Mutations in a helical minibinder against a bacterial NTF2 family protein

The target is a nuclear transport factor 2 (NTF2) family protein from bacteria.

Target sequence: MRKHPTMNIRSMAGLGLALIVPFSGCARAEPLSAATAESCAQQWASYVGQGKADELAKILDNSYEHIHGTGLVENKEEFLGALRSGARKYEPIELVEVNTRVLGECAVVTGKFALKVSIKGKMMEGVNRCSFVVAQTPQGPRIVSFQATAIRPAG

Starting minibinder sequence: SKIEDAKSELKLFKYQFVLQQADKEDSEDSEKAFDFMEDYEKKADKKSEKDWEEFIDELEKLYNKVYGKDDEDAQERFRDFRRNVRRILRRD

Co-folded model of the target and the binder:
Amino acid sequence: MRKHPTMNIRSMAGLGLALIVPFSGCARAEPLSAATAESCAQQWASYVGQGKADELAKILDNSYEHIHGTGLVENKEEFLGALRSGARKYEPIELVEVNTRVLGECAVVTGKFALKVSIKGKMMEGVNRCSFVVAQTPQGPRIVSFQATAIRPAG
Amino acid sequence: SKIEDAKSELKLFKYQFVLQQADKEDSEDSEKAFDFMEDYEKKADKKSEKDWEEFIDELEKLYNKVYGKDDEDAQERFRDFRRNVRRILRRD
């Protein structure tokens, strides 16, 4: 005589009907708001201007690319490394003429700022127009791209 | 003004130069080229088109000590700078 343990399939049905649904807003990505996207760009300006590379790293996507007004492209690690080592030191950055366009789960933030940066002791100055691409990710909003264009004074 | 626009080109070229040199070992040639650009920029409001041509020719010599003539990307950057300044100074 062999006893066979009986699995209670009805108790599995109880789990399928578990009405204790965690209030999990994280079950789907939230649309990106213009205010949130603009806040990311303003945080970028604040952290870059203060050399706060560790804080900046938290708002940059791992795929981040930084396109300088000269056309040089740096990835996240290269850009942060320059800030961490002190080889590149920005003076405070104020974004002006800010405009934000939201396209579902991403946004483009454009602006303008005075550039004053010391690179290995050499001060570079100018004015940049810039754009940020901000994307909603499972970890929250992240900047995926920055691009600057150097502005020439009108003649 | 033409002079202000030409100065803006020089400022951009200095920035490009410094960024391109940032991951290189410091060198006397790089410092000389940078200092030459800095000194000229400070005095550029008083410079004629002929002065700008002489500056560009001398800068090229210093630049070629930093980069070889076989460095195609560096040569293109210098040619673009020269072309842009000439275009600005020769416009109507």

Every structure and every effect described here is computed; nothing has been measured in a binding experiment.

Take the starting design as the reference, meaning the best design so far, against which each mutant is judged. Binder residue L19 lies on helix 1. What happens in the mutant L19V, which keeps the side chain nonpolar but makes it smaller? Computed binding goes down sharply, so the reference stays as it is. In the reference, L19 packs against the target's H68, T70, L72 and I119. The model gives no reliable placement for V19, so the new contacts cannot explain the drop. A plausible inference is that valine is too small to fill the space leucine occupies.

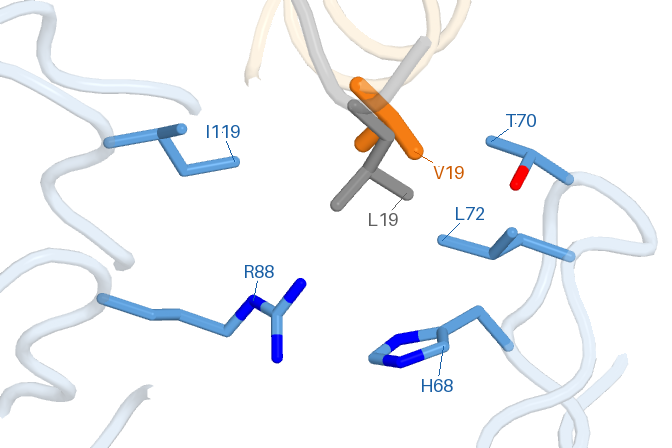
Close-up of L19V, with the old side chain in gray, the new one in orange and the target's H68, T70, L72, R88 and I119 in blue. These views use one predicted model apiece and draw its polar contacts as dashes; the text follows the consensus of the predictions, so the two can differ.

One residue earlier on helix 1 is the binder's V18. What does V18F do, exchanging a small nonpolar side chain for a large aromatic one? The mutant is disfavored by the calculation, and V18 is kept. V18 touches the target's I119, K122 and M124, a mix of nonpolar surface and the carbon chain of a lysine. F18 has no dependable position in the model, so the contacts leave this result unexplained.

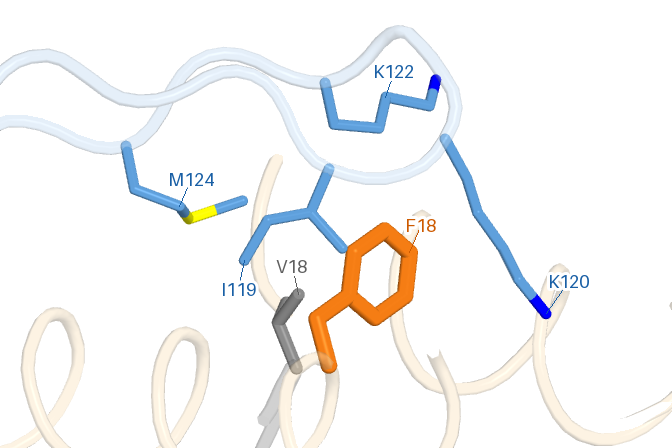
Close-up of V18F, with the target's I119, K120, K122 and M124.

Return to binder position 19. If the side chain grows instead of shrinking, as in L19F, does the complex gain or lose? The mutation is predicted to destabilize the complex strongly, and the reference is unchanged. L19 has its four neighbors, H68, T70, L72 and I119 of the target, whereas F19 is not placed with confidence. Phenylalanine is nonpolar too, so the likely trouble is its size and shape, though the model does not show this directly.

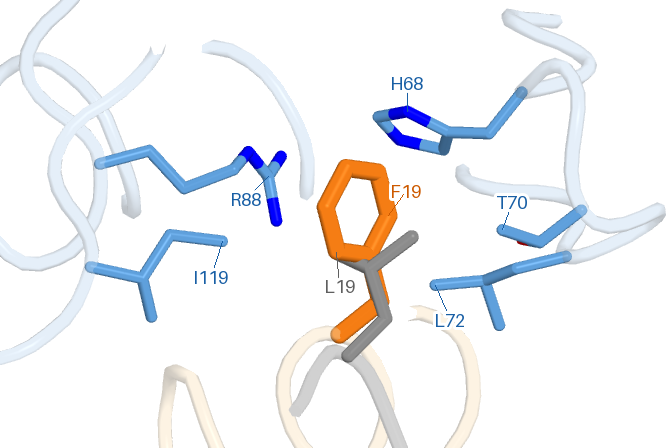
Close-up of L19F, with the target's H68, T70, L72, R88 and I119.

What if the same binder residue becomes long and positively charged, as in L19R? Predicted affinity decreases by a large margin, and L19 remains. The mutation gives up leucine's nonpolar packing on the target's H68, T70, L72 and I119, and again the model settles on no trustworthy position for the new side chain. Arginine's charge probably suits this largely nonpolar contact poorly, and the target already has a positive residue, R88, in the area.

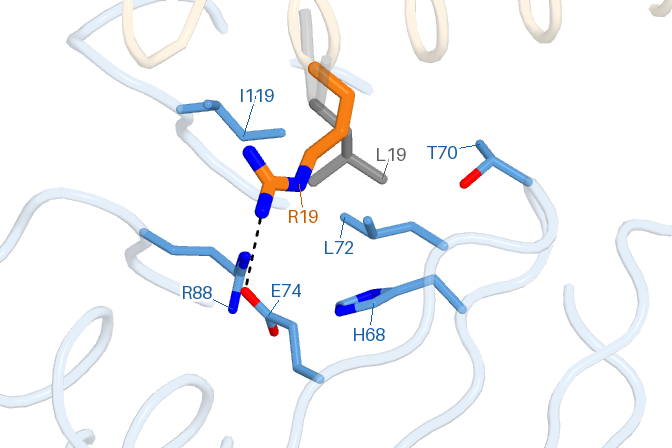
Close-up of L19R, with the target's H68, T70, L72, E74, R88 and I119.

Near the start of helix 1 sits the binder's S8, small and polar. What does S8F do, putting a large aromatic side chain there? Computed binding goes up, and S8F is carried forward into a new reference. S8 touches only the target's R152. F8 keeps that contact and also reaches A150 and I151. The gain fits the extra nonpolar surface that phenylalanine lays against two nonpolar neighbors, which is an inference from the contacts.

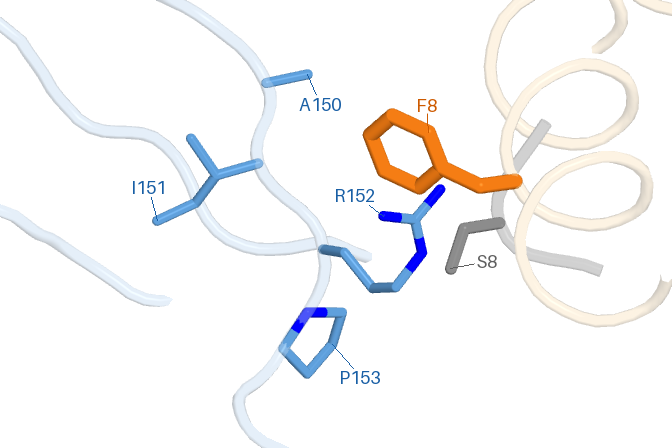
Close-up of S8F, with the target's A150, I151, R152 and P153.

With F8 in place, consider L19S, which makes binder position 19 small and polar. Does it help or hurt? The mutant is disfavored by the calculation, and the reference holds. S19 forms a hydrogen bond to the target's R88 but loses all of leucine's packing on H68, T70, L72 and I119. The backbone hydrogen bond from the binder's A22 to the target's K120 disappears as well. One new polar contact seems not to repay the lost nonpolar packing.

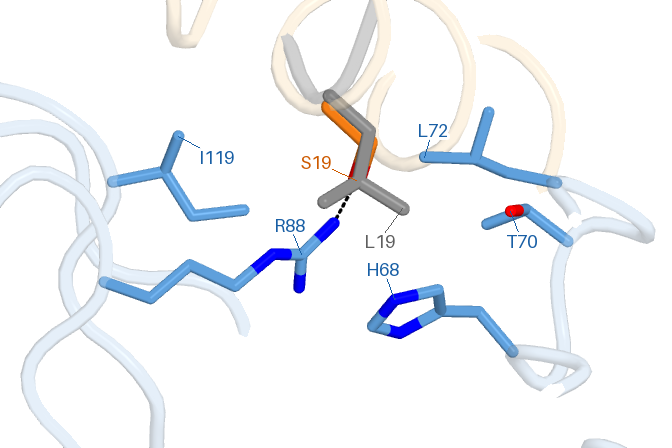
Close-up of L19S, with the target's H68, T70, L72, R88 and I119.

L19V was first tried on the starting design. How does the same mutation fare now that the reference carries F8? It is again predicted to destabilize the complex strongly, and it is not kept. This time the model places the side chain: V19 packs only on the target's L72, having lost H68, T70 and I119. Nearby, the binder's V18 loses its contact with M124, while F8 picks up one with P153. This supports the earlier inference that valine is too small here.

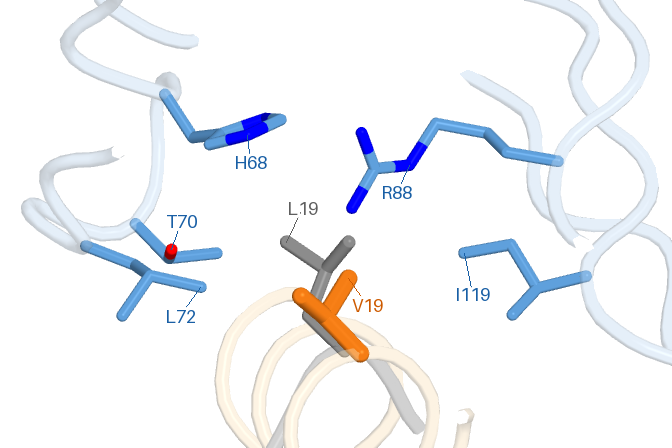
Close-up of L19V in the newer reference, with the target's H68, T70, L72, R88 and I119.

Helix 2 of the binder also faces the target, through F34 among others. What is the effect of F34L, which swaps an aromatic ring for a smaller, branched nonpolar side chain? Predicted affinity falls a long way, and F34 stays. F34 packs on the target's K122 and M124; L34 keeps K122 but loses M124, and the binder's V18 also loses K122. Two polar contacts appear, a hydrogen bond from K11 to the backbone of E125 and a salt bridge from E38 to K122, yet the result is still poor. The larger ring probably covers this patch better than leucine can.

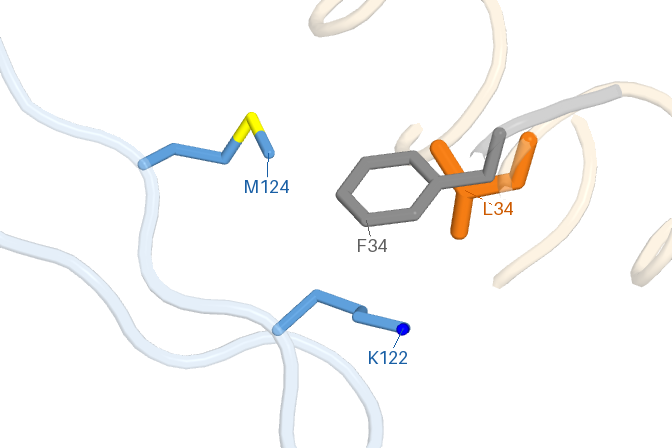
Close-up of F34L, with the target's K122 and M124.

V18F also gets a second test, now alongside F8. Does the larger ring at binder position 18 change the prediction? Computed binding is essentially unchanged, and V18 is retained. F18 holds on to I119, K122 and M124 of the target and adds K120. Other binder residues shift too: Q16 gains a hydrogen bond to T70, L19 touches R88, and D35 forms a salt bridge with K122, while A22 loses its backbone hydrogen bond to K120. These gains and losses may roughly cancel. The contacts do not settle why the same mutation looked worse in the starting design.

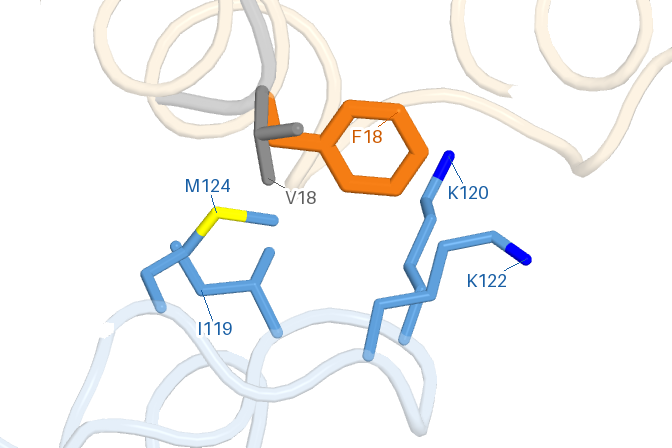
Close-up of V18F in the newer reference, with the target's I119, K120, K122 and M124.

The binder's Q16, in the middle of helix 1, is polar and flexible. What does Q16H do, replacing it with a ring that is still polar? Computed binding goes up, and Q16H joins S8F in the reference. Q16 packs on the target's T70; H16 does the same and adds L72. There is a price elsewhere, since V18 loses its contact with M124 and L19 loses T70. The aromatic ring may offer a better surface to L72 than glutamine's amide does, but with contacts lost as well, that explanation is tentative.

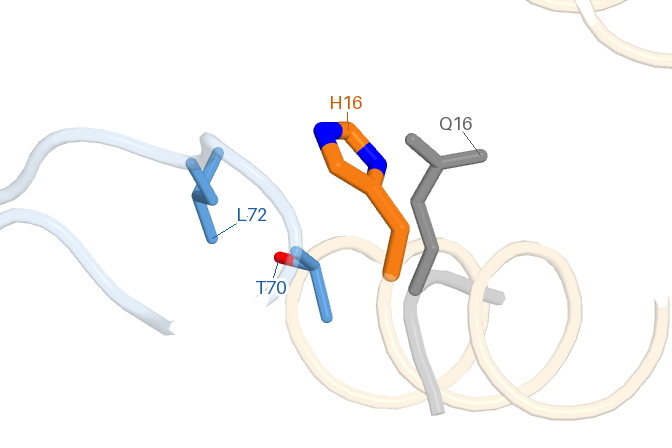
Close-up of Q16H, with the target's T70 and L72.

K11, also on helix 1, is a positively charged binder residue at the edge of the contact area. Does K11R, which keeps the charge and changes the shape of the group carrying it, make a difference? The calculation finds almost none, and lysine is kept. K11 makes only marginal contact with the target's E125 and G126, and R11 makes no lasting contact at all. With so little at stake on either side, a flat result is unsurprising.

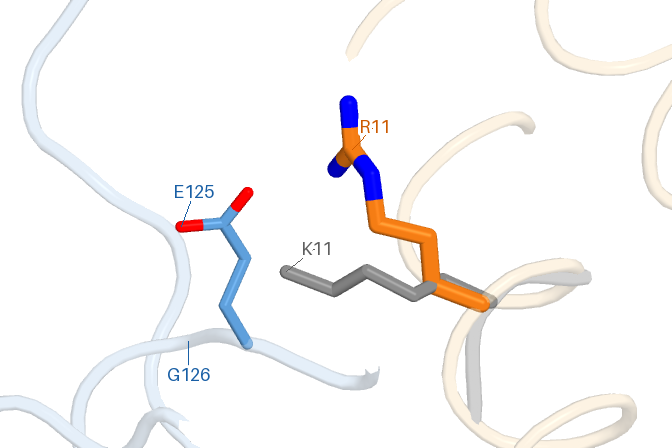
Close-up of K11R, with the target's E125 and G126.

Toward the end of helix 1 is the binder's A22. What follows from A22E, which turns a tiny nonpolar side chain into a longer, negatively charged one? The mutation is predicted to stabilize the complex by a large margin, and A22E enters the reference. A22 offers only a backbone hydrogen bond to the target's K120. E22 keeps that bond, forms a salt bridge with R88, and packs on R88 and I119. It also lies near E74, a like charge that should count against it. Pairing with the positive R88 probably outweighs that cost.

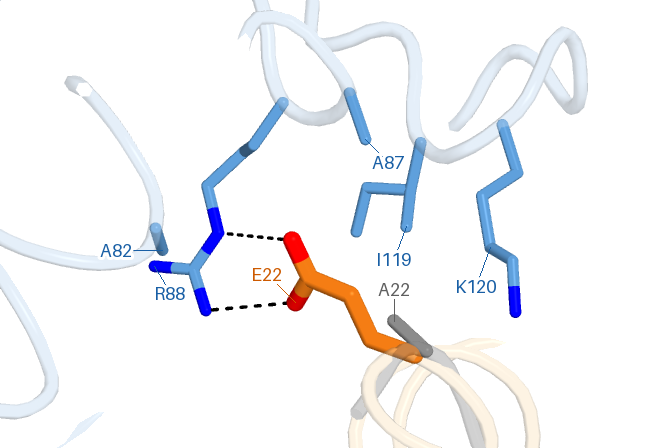
Close-up of A22E, with the target's A82, A87, R88, I119 and K120.

How much of this depends on the charge? E22Q asks that, since glutamine is nearly the same size and shape as glutamate but neutral. The mutant is disfavored by the calculation, so E22 remains. Q22 keeps much of what glutamate had: it packs on the target's R88 and I119, adds A87, retains the backbone hydrogen bond to K120, and makes a hydrogen bond to R88. It even escapes the like charge of E74. What it lacks is the salt bridge, which suggests that the negative charge itself matters.

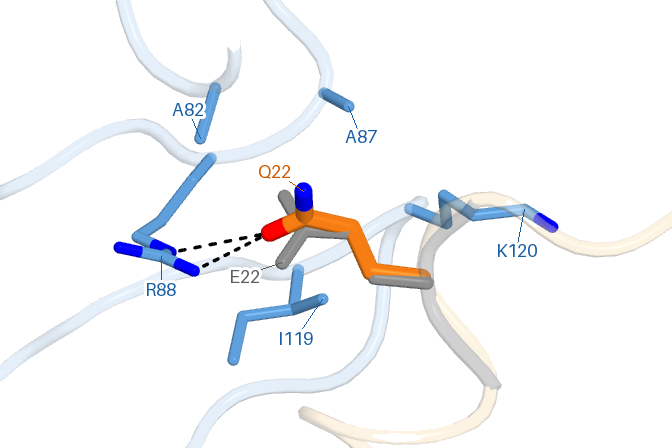
Close-up of E22Q, with the target's A82, A87, R88, I119 and K120.

Then does any negative charge serve at this position? E22D keeps the charge on a shorter side chain. Predicted affinity decreases, and glutamate is retained. D22 still forms the salt bridge with the target's R88 and touches I119, but it no longer packs on R88, and the backbone hydrogen bond to K120 is gone. It also remains close to E74. Charge alone seems insufficient; the extra length of glutamate probably helps it lie against R88.

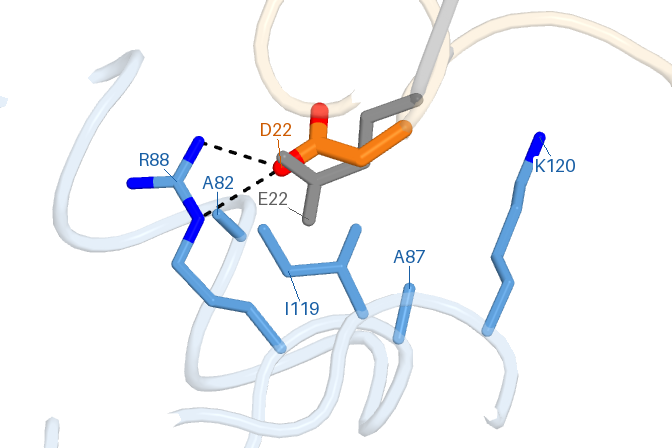
Close-up of E22D, with the target's A82, A87, R88, I119 and K120.

What if binder position 22 gives up charge and polarity altogether, as in E22M, while keeping a long side chain? Computed binding drops steeply, and the reference is unchanged. M22 packs on more target residues than E22 does, namely A82, A87, R88 and I119, and it keeps the backbone hydrogen bond to K120. Yet the salt bridge with R88 is lost, and elsewhere L12 loses A150 and V18 loses M124. Added nonpolar packing apparently does not replace a charge partner for R88.

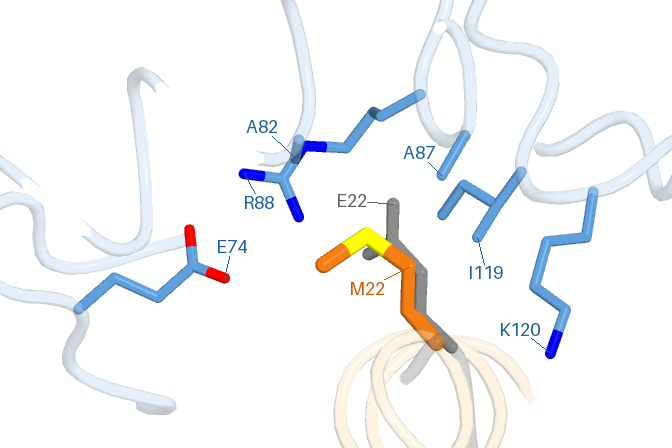
Close-up of E22M, with the target's E74, A82, A87, R88, I119 and K120.

Binder position 8 now holds phenylalanine. Does F8L, still nonpolar but smaller and without a ring, alter the prediction? Computed binding stays about level, so F8 is kept. F8 packs on the target's A150, I151 and R152, while L8 touches only I151. Losing two contacts with so little effect suggests that a sizeable nonpolar side chain matters more here than an aromatic ring.

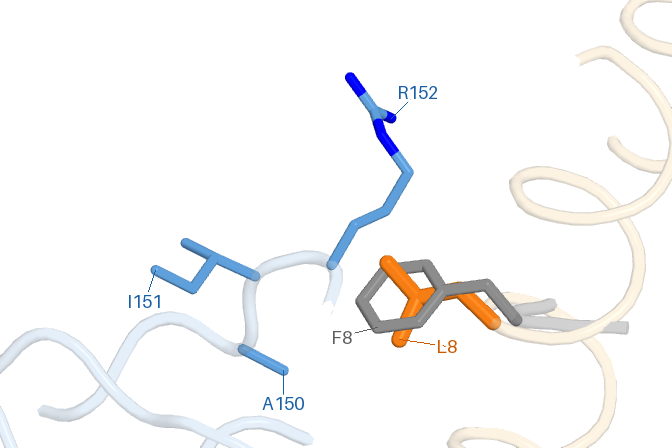
Close-up of F8L, with the target's A150, I151 and R152.

Finally for binder position 19, what happens with L19D, which brings a negative charge close to the target's positive R88? The mutant is strongly disfavored by the calculation. In this reference L19 packs on H68, L72 and I119. D19 does form a salt bridge with R88 and a hydrogen bond to T70, and it packs on T70 and L72, but H68 and I119 are lost. Around it, L12 loses A150, Y15 trades V117 for I119, and H16 loses L72. The new polar contacts do not appear to make up for leucine's nonpolar packing.

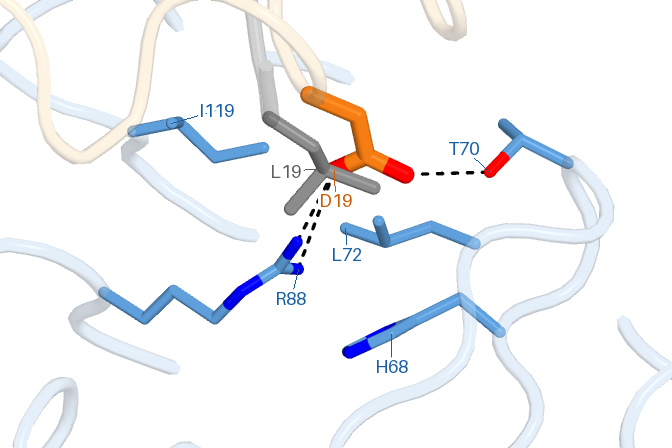
Close-up of L19D, with the target's H68, T70, L72, R88 and I119.

The overall best design is therefore the starting sequence with S8F + Q16H + A22E, and its computed binding is far better than the start's.

Best design sequence: SKIEDAKFELKLFKYHFVLQQEDKEDSEDSEKAFDFMEDYEKKADKKSEKDWEEFIDELEKLYNKVYGKDDEDAQERFRDFRRNVRRILRRD

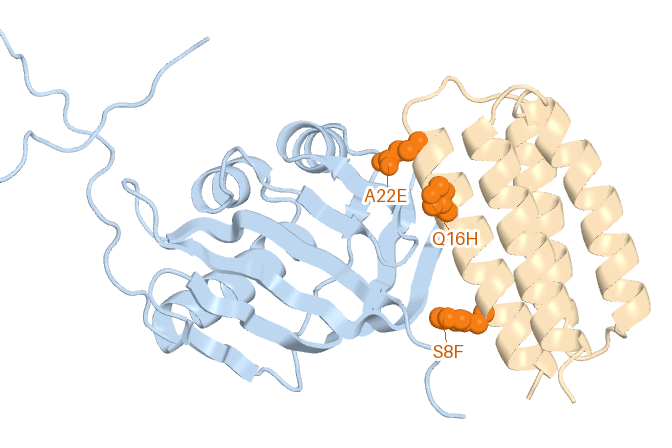
The whole final complex, with the target in pale blue, the binder in pale orange, and the side chains that differ from the start shown as orange spheres.

What, then, does this target want from a binder? The predictions favor a helix 1 that sets nonpolar side chains against the target's strands and places one negative charge exactly where it is needed. Position 19 is the most demanding. Leucine, packed on H68, L72 and I119, outperforms valine, phenylalanine, serine, arginine and aspartate, so both its size and its nonpolar character appear to matter. A polar contact with R88 from this position does not rescue the loss.

That contact is better made from position 22. There the predictions favor glutamate, which combines negative charge with enough length to pair with R88 and pack on it. Glutamine lacks the charge, aspartate the length, and methionine the charge despite its wider packing; all three score below glutamate.

At position 8, a large nonpolar side chain beside A150, I151 and R152 is favored over serine, with phenylalanine and leucine about equal. At position 16, histidine is favored over glutamine, though the reason is less certain. On helix 2, phenylalanine at position 34 is favored over leucine for covering K122 and M124. Valine at 18 is a safe choice; phenylalanine there looks worse in one setting and neutral in another.

Some contacts in the final model were never tested by mutation: Y15 on T70, L115, V117 and M124, and the salt bridges from D26 to K120 and from E31 to K122. They fit the target's chemistry, but their importance remains open. What to avoid is clearer: shrinking, enlarging or charging the side chain at 19, neutralizing or shortening the one at 22, and assuming that more contacts always mean better predicted binding.